# Nanobody substitutions against a bacterial transglycosylase SLT domain-containing protein

Target sequence: MVEVEYDLGCSLNVPDKLLTWCDLIITHAGKYNIDPYLVAAVMLQESGGQPDVVSVSGAIGLMQIMPKDGIAASFLCANGPCFAERPSTQELLDPEFNINFGTRMLAGHIEKYGSVRDALKAYGPYDVGYYYADI

Starting nanobody (both chains are numbered sequentially): QVQLVESGGGLVQPGGSLRLSCVASGFTFTNPDMNWFRQAPGKEREFVAGVGGLSSDTYYADSVKGRFTVSRDDAKNTVYLQMNSLKPEDTGVYYCKRWYREKKAFLWGQGTQVTVSS

Predicted structure:
Amino acid sequence: MVEVEYDLGCSLNVPDKLLTWCDLIITHAGKYNIDPYLVAAVMLQESGGQPDVVSVSGAIGLMQIMPKDGIAASFLCANGPCFAERPSTQELLDPEFNINFGTRMLAGHIEKYGSVRDALKAYGPYDVGYYYADI
Amino acid sequence: QVQLVESGGGLVQPGGSLRLSCVASGFTFTNPDMNWFRQAPGKEREFVAGVGGLSSDTYYADSVKGRFTVSRDDAKNTVYLQMNSLKPEDTGVYYCKRWYREKKAFLWGQGTQVTVSS
Repeated sequence: MVEVEYDLGCSLNVPDKLLTWCDLIITHAGKYNIDPYLVAAVMLQESGGQPDVVSVSGAIGLMQIMPKDGIAASFLCANGPCFAERPSTQELLDPEFNINFGTRMLAGHIEKYGSVRDALKAYGPYDVGYYYADI
Repeated sequence: QVQLVESGGGLVQPGGSLRLSCVASGFTFTNPDMNWFRQAPGKEREFVAGVGGLSSDTYYADSVKGRFTVSRDDAKNTVYLQMNSLKPEDTGVYYCKRWYREKKAFLWGQGTQVTVSS
């Protein structure tokens, strides 16, 4: 089989794990004017498309965002808890909220650092590979 | 060859209603996510509403929730924005936007003017 059925209402060529989130990825990437495949790649690497993932460091959900509460509350920076201004875990377990916040954060990093590569390093602790599903 | 064309804008009094249309032509993928944006004079474009291609779920900016309704008619390749209870703050040029898969880029329409004033 050379061709996969990729036109099932998703205009992105992404792995099956992300099909459920296709509309949210396109909408929020469009909202912040960044490449939806970049959002998809981050989501795939961070959570594999699973909305309820909690990392050992306390990162939450599809885009693996550190919340103000839970395990994340124990991280201290110069001016108090590092993530005090972040959303709650409850908010970040909502897929739309998580994708919106994570996409905005990624777009802000791109603007601040002037390159996608540097923005991805700022988003996570290691190099992030791009995953574009080709058919 | 691909094209997005908005229509239905105009001058309306506060509290009035308008229905915008966005007609897509020339695309090979006929069931896309479609989004509405607006740009007030001197401001940046801002998201207004969207409709999903896969789920047909709808999404709204907080400033328009409960007043605007987005819908789609795939047989006509058209997405609508029903705008009720209009306020002067809703004044601006309204654009539709969709992903163009072959170019890996978002495409914009030319826009339709909405003016809400007494």

All structures and binding outcomes here come from computation, not measurement.

## Step 1: Lys104Arg

Problem: How does Lys104Arg affect the binder's recognition of the target?

Solution: Predicted recognition is essentially unchanged. Lys104, in CDR3, has no steady contact, while arginine forms a salt bridge with target Asp35 and rests against Tyr37. New contacts need not bring a gain, and the starting design remains the incumbent.

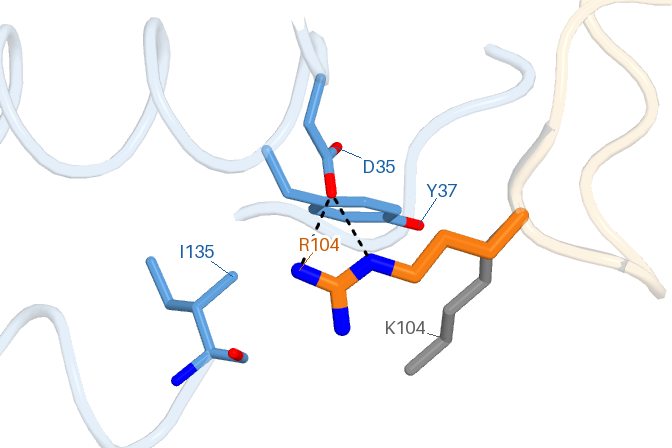
Lys104Arg near target Asp35, Tyr37 and Ile135, with the old side chain gray, the new one orange and target residues blue. In every panel, a dashed line is a polar contact in that particular model; some don't hold up in repeat predictions, and the text doesn't count them.

## Step 2: Pro32Ser

Problem: Judge the Pro32Ser variant: does binding drop?

Solution: Yes, predicted binding drops sharply, with no reliable docked arrangement. Pro32 makes no lasting contact, so contacts cannot explain this. Its ring may help shape CDR1 in this design, and it stays.

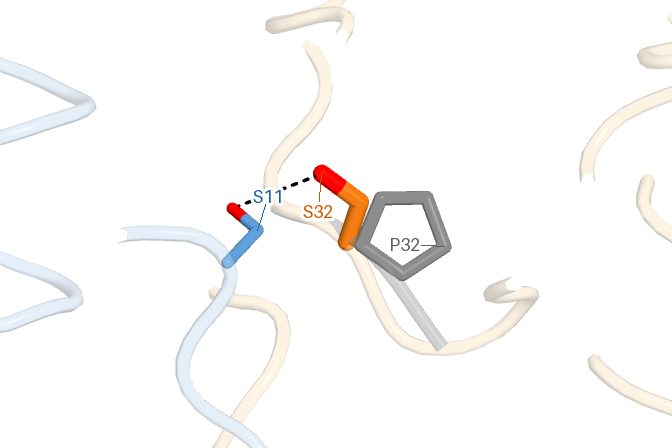
Pro32Ser near target Ser11.

## Step 3: Asp33Trp/Asn35Val/Gly52Arg

Problem: With Asp33Trp/Asn35Val/Gly52Arg, would the complex be more or less stable?

Solution: Much less stable in the prediction, which finds no convincing fit. Binder Asp33 lies against target Asp23 and Ile26, while Asn35 and Gly52 graze the same helix. Tryptophan and arginine may crowd it, but no single substitution can be blamed. All three are discarded.

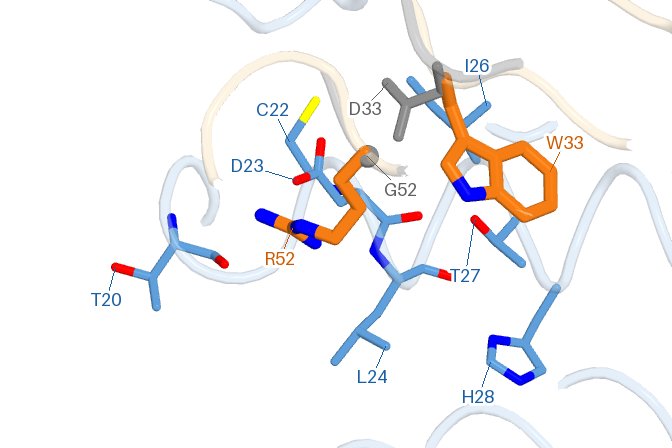
Asp33Trp and Gly52Arg laid onto the earlier pose, near target Asp23, Ile26 and Thr27.

## Step 4: Asn31Tyr/Asp33Thr/Arg101Leu

Problem: What does Asn31Tyr/Asp33Thr/Arg101Leu do to recognition?

Solution: Predicted recognition suffers badly, and docking becomes uncertain. Binder Asn31 only brushes target Gly9. Threonine removes a negative charge beside target Asp23, but leucine cannot keep Arg101's salt bridge to target Asp7. The incumbent stands.

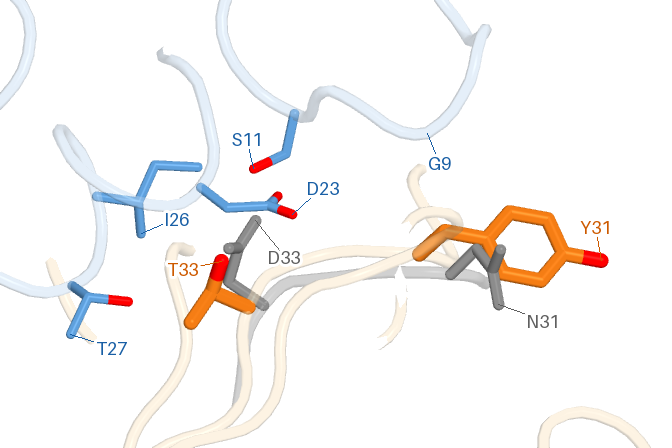
Asp33Thr and Asn31Tyr laid onto the earlier pose, near target Gly9, Asp23 and Ile26.

## Step 5: Phe29Ser/Ser56Asn/Phe106Ser

Problem: Does binding drop with Phe29Ser/Ser56Asn/Phe106Ser?

Solution: Yes, steeply in the prediction, leaving no dependable placement. Binder Phe29 covers target Asp7 and Gly9 through Ser11, Phe106 covers Ala29, Gly30 and Pro36, and Ser56 hardly reaches Asp23. Losing two aromatic rings is the likely cost, and the set is dropped.

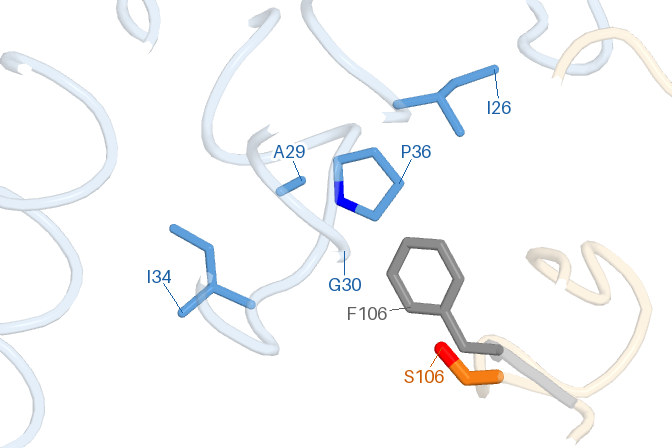
Phe106Ser laid onto the earlier pose, near target Ala29, Gly30 and Pro36.

## Step 6: Arg101Leu

Problem: Would Arg101Leu alone make the complex more or less stable?

Solution: Far less stable, as modelled, with no trustworthy pose. In CDR3, Arg101 pairs with target Asp7 and leans on Tyr6 and Ser11. Leucine lacks its charge and reach, and this substitution could account for step 4 by itself. Arginine stays.

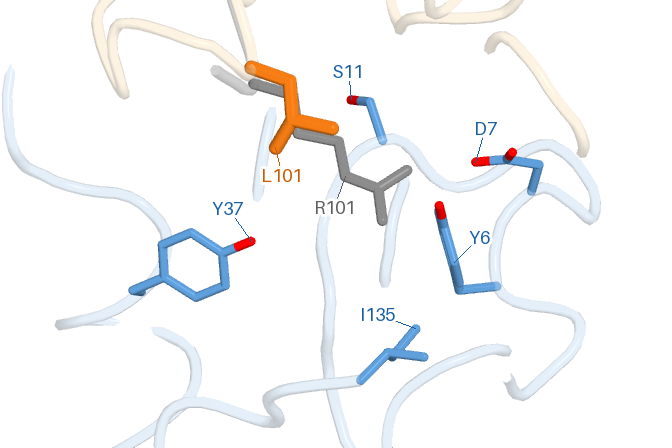
Arg101Leu laid onto the earlier pose, near target Tyr6, Asp7 and Ser11.

## Step 7: Phe29Ala/Asp33Asn/Phe106Gly

Problem: How does recognition respond to Phe29Ala/Asp33Asn/Phe106Gly?

Solution: It is predicted to suffer greatly, and the binder finds no settled position. Asparagine neutralises position 33, but the two phenylalanines that cover the target vanish again. The echo of step 5 suggests that at least one ring matters. Nothing is kept.

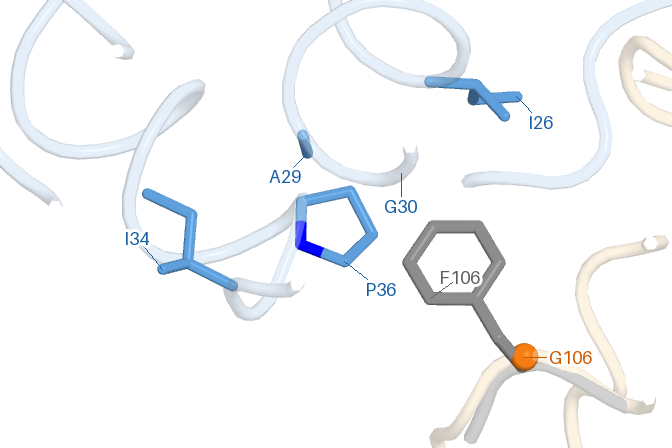
Phe106Gly laid onto the earlier pose, near target Ala29, Gly30 and Pro36.

## Step 8: Tyr59Thr

Problem: Judge Tyr59Thr: does binding drop?

Solution: Yes, computed binding falls heavily, with no credible docking. Tyr59, in CDR2, lies across target Leu24, Thr27 and Glu96. Threonine is probably too short to cover that patch on its own, so the incumbent is unchanged.

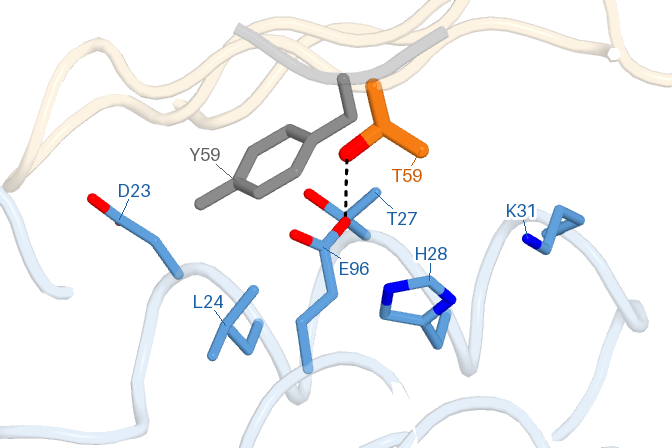
Tyr59Thr near target Leu24, Thr27 and Glu96.

## Step 9: Phe29Tyr/Asp33Asn/Trp99Ile

Problem: Is the complex more or less stable with Phe29Tyr/Asp33Asn/Trp99Ile?

Solution: Much less stable by prediction, and its geometry is unresolved. The first two substitutions roughly preserve shape, whereas isoleucine replaces a broad CDR3 ring that meets target Ser11, Leu12, Pro36 and Tyr37. That loss is a suspect, though not isolated. The set is rejected.

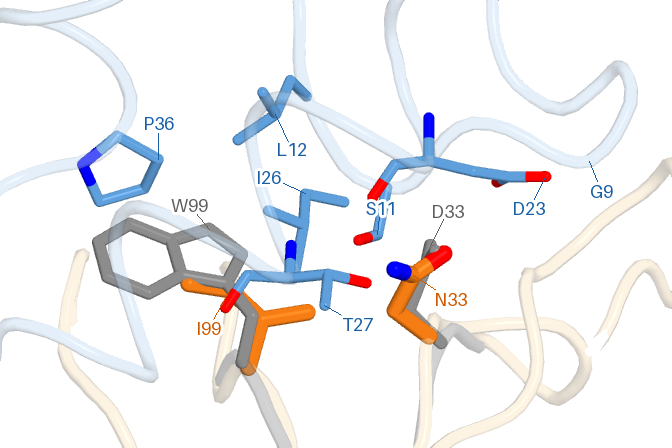
Trp99Ile and Asp33Asn laid onto the earlier pose, near target Leu12, Asp23 and Pro36.

## Step 10: Trp99Lys

Problem: What is the effect of Trp99Lys on recognition?

Solution: Predicted recognition suffers severely, again without a reliable fit. Lysine brings a thin, charged chain to the largely nonpolar surface of target Leu12, Pro36 and Tyr37, which seems to need tryptophan's flat bulk. Trp99 stays.

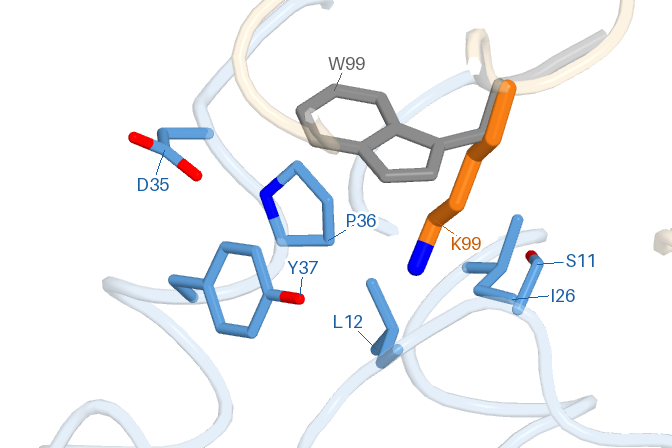
Trp99Lys laid onto the earlier pose, near target Leu12, Pro36 and Tyr37.

## Step 11: Asn31Arg

Problem: Does binding drop with Asn31Arg?

Solution: No, predicted binding climbs. Both the old and new CDR1 residues merely skim target Gly9, so direct contacts do not explain it. Added positive charge may suit this acidic target at a distance. The variant becomes the incumbent.

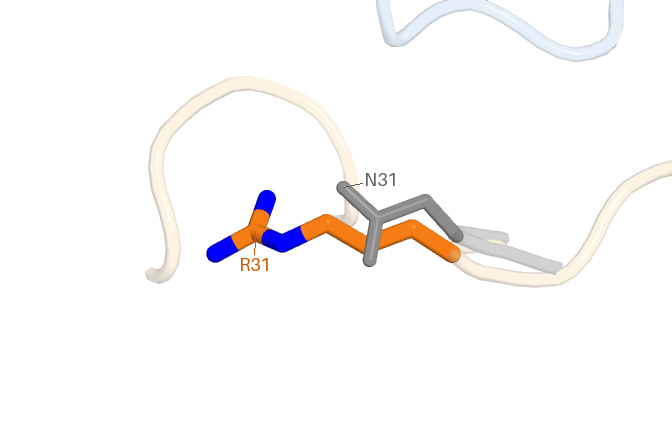
Asn31Arg, with no target residue close enough to be drawn.

## Step 12: Arg101Tyr

Problem: If Arg101Tyr went into the binder, would the complex be more or less stable?

Solution: Far less stable in the model, with no clear docked position. In this incumbent, Arg101 only grazes target Asp7 and Ser11, so a broken salt bridge cannot be the whole explanation. Arginine is retained.

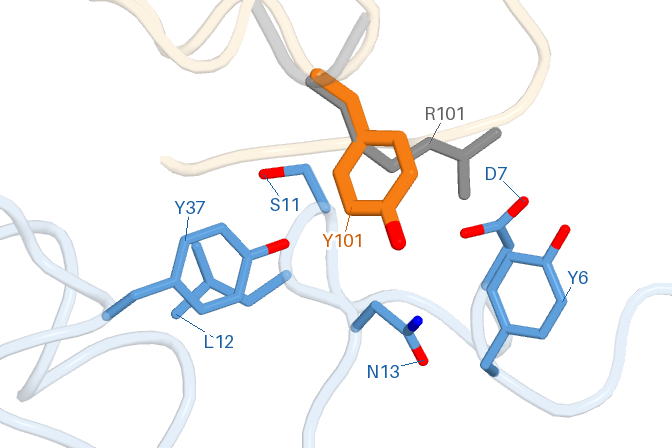
Arg101Tyr laid onto the earlier pose, near target Asp7, Ser11 and Leu12.

## Step 13: Thr30Ala/Asp57Phe/Tyr59Thr

Problem: How does Thr30Ala/Asp57Phe/Tyr59Thr affect recognition?

Solution: Predicted recognition improves. Position 30 makes no steady contact either way. Asp57 has none either, but Phe57 spreads over target Leu24, Thr27, His28 and Glu96, while Thr59 keeps only light contact. The new ring plausibly takes over Tyr59's job, which would explain the contrast with step 8, though no substitution is isolated.

Binder Asn35 also gains a hydrogen bond to the backbone of target Thr27, and Leu54 settles against target Cys22 and Asp23. All three substitutions carry forward.

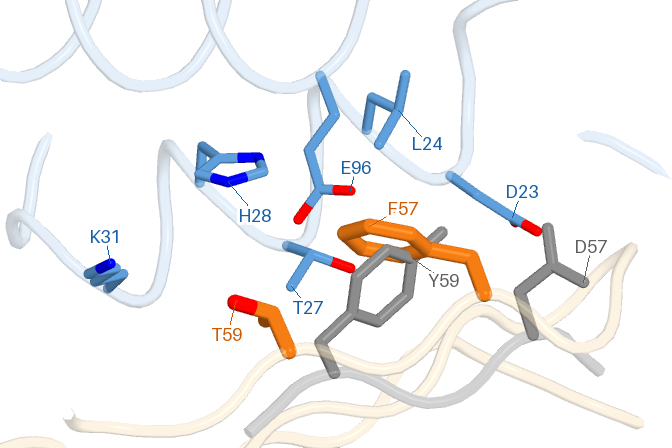
Tyr59Thr and Asp57Phe near target Leu24, Thr27, His28 and Glu96.

## Step 14: Phe57Arg

Problem: Judge Phe57Arg: does binding drop?

Solution: Yes, predicted binding drops a long way. Of the ring's four target partners, arginine keeps only Leu24. Binder Thr59 gains a hydrogen bond to target Glu96, but Asn35 loses its bond to Thr27. Broad coverage seems to matter more here than a charge opposite to Glu96, and Phe57 stays.

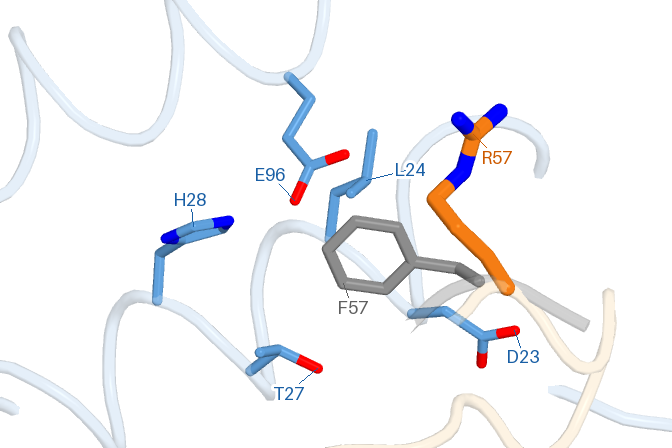
Phe57Arg near target Leu24, Thr27, His28 and Glu96.

## Step 15: Pro32Ser/Arg101Tyr/Lys104Arg

Problem: Would Pro32Ser/Arg101Tyr/Lys104Arg leave the complex more or less stable?

Solution: More stable, by prediction. Ser32 brushes target Ser11, Tyr101 extends Arg101's contact with Ser11 to Leu12, and Arg104 again pairs with target Asp35 and rests on Tyr37. Binder Asp33 gains a hydrogen bond to target Thr27 and regains contact with Asp23.

Singly, in earlier designs, two of these substitutions were very damaging and one was neutral. Either their combination or the remodelled CDR2 may make the difference. This is the new incumbent.

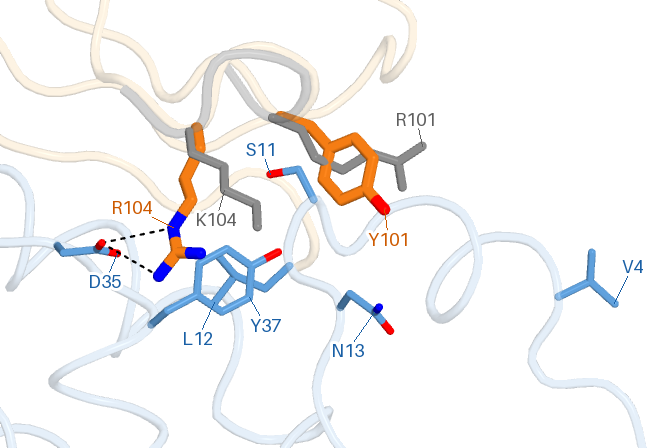
Arg101Tyr and Lys104Arg near target Ser11, Leu12, Asp35 and Tyr37.

## Step 16: Asp33Ser

Problem: What does Asp33Ser do to recognition?

Solution: Predicted recognition improves. Binder Asp33 holds a negative charge close to target Asp23. Serine removes it and hydrogen-bonds to both the side chain and backbone of Asp23, while keeping contact with Ile26 and the bond to Thr27. Trading repulsion for bonding is the likely benefit. Earlier replacements here all came with other substitutions, which may have masked any gain.

Binder Ser32 now bonds to target Ser11, although Trp99 loses contact with target Ile26 and Tyr101 with Leu12. The substitution is kept.

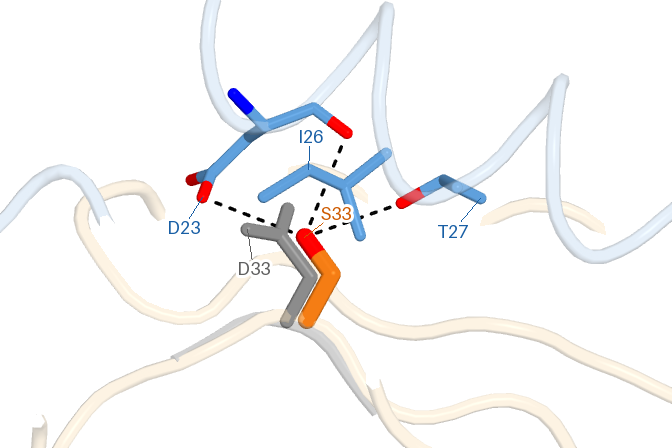
Asp33Ser near target Asp23, Ile26 and Thr27.

## The resulting design

The best design carries Thr30Ala/Asn31Arg/Pro32Ser/Asp33Ser/Asp57Phe/Tyr59Thr/Arg101Tyr/Lys104Arg. It is predicted to bind far better than the start, with a confidently modelled interface.

Final sequence: QVQLVESGGGLVQPGGSLRLSCVASGFTFARSSMNWFRQAPGKEREFVAGVGGLSSFTTYADSVKGRFTVSRDDAKNTVYLQMNSLKPEDTGVYYCKRWYYEKRAFLWGQGTQVTVSS

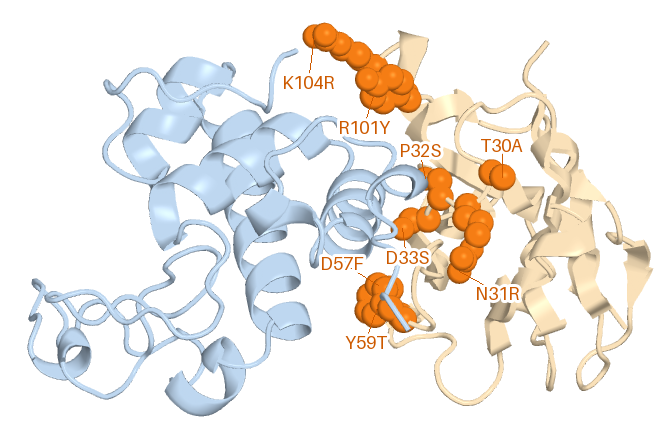
The whole final complex, with the target pale blue, the binder pale orange and side chains that differ from the start as orange spheres.

## What this target wants from a binder

The predictions favor aromatic cover on and around the target helix from Cys22 to Lys31. Binder Phe57 lies over target Leu24, Thr27, His28 and Glu96, Trp99 over Ser11, Leu12, Pro36 and Tyr37, Phe106 over Ile26, Ala29, Gly30 and Pro36, and Phe29 over Gly9 through Ser11. Single substitutions support the first two rings, while the others are tested only in groups. Framework Phe37 and Phe47, never varied, meet target Lys31.

Around target Asp23, the models favor small, uncharged hydrogen-bond donors: binder Ser33, Ser55 and the backbone of Gly53 through Ser55. Binder Asn35 and Lys97 hold the target backbone at Thr27 and Gly30. Arginine is favored at binder position 31, for reasons the contacts leave open.

The predictions argue against an acid facing target Asp23, against lysine at binder 99 or arginine at 57, and against shrinking Tyr59 without another ring to cover its patch. Ser32 and Tyr101 are favored only in the later combination, so each substitution needs judging in the design that will carry it.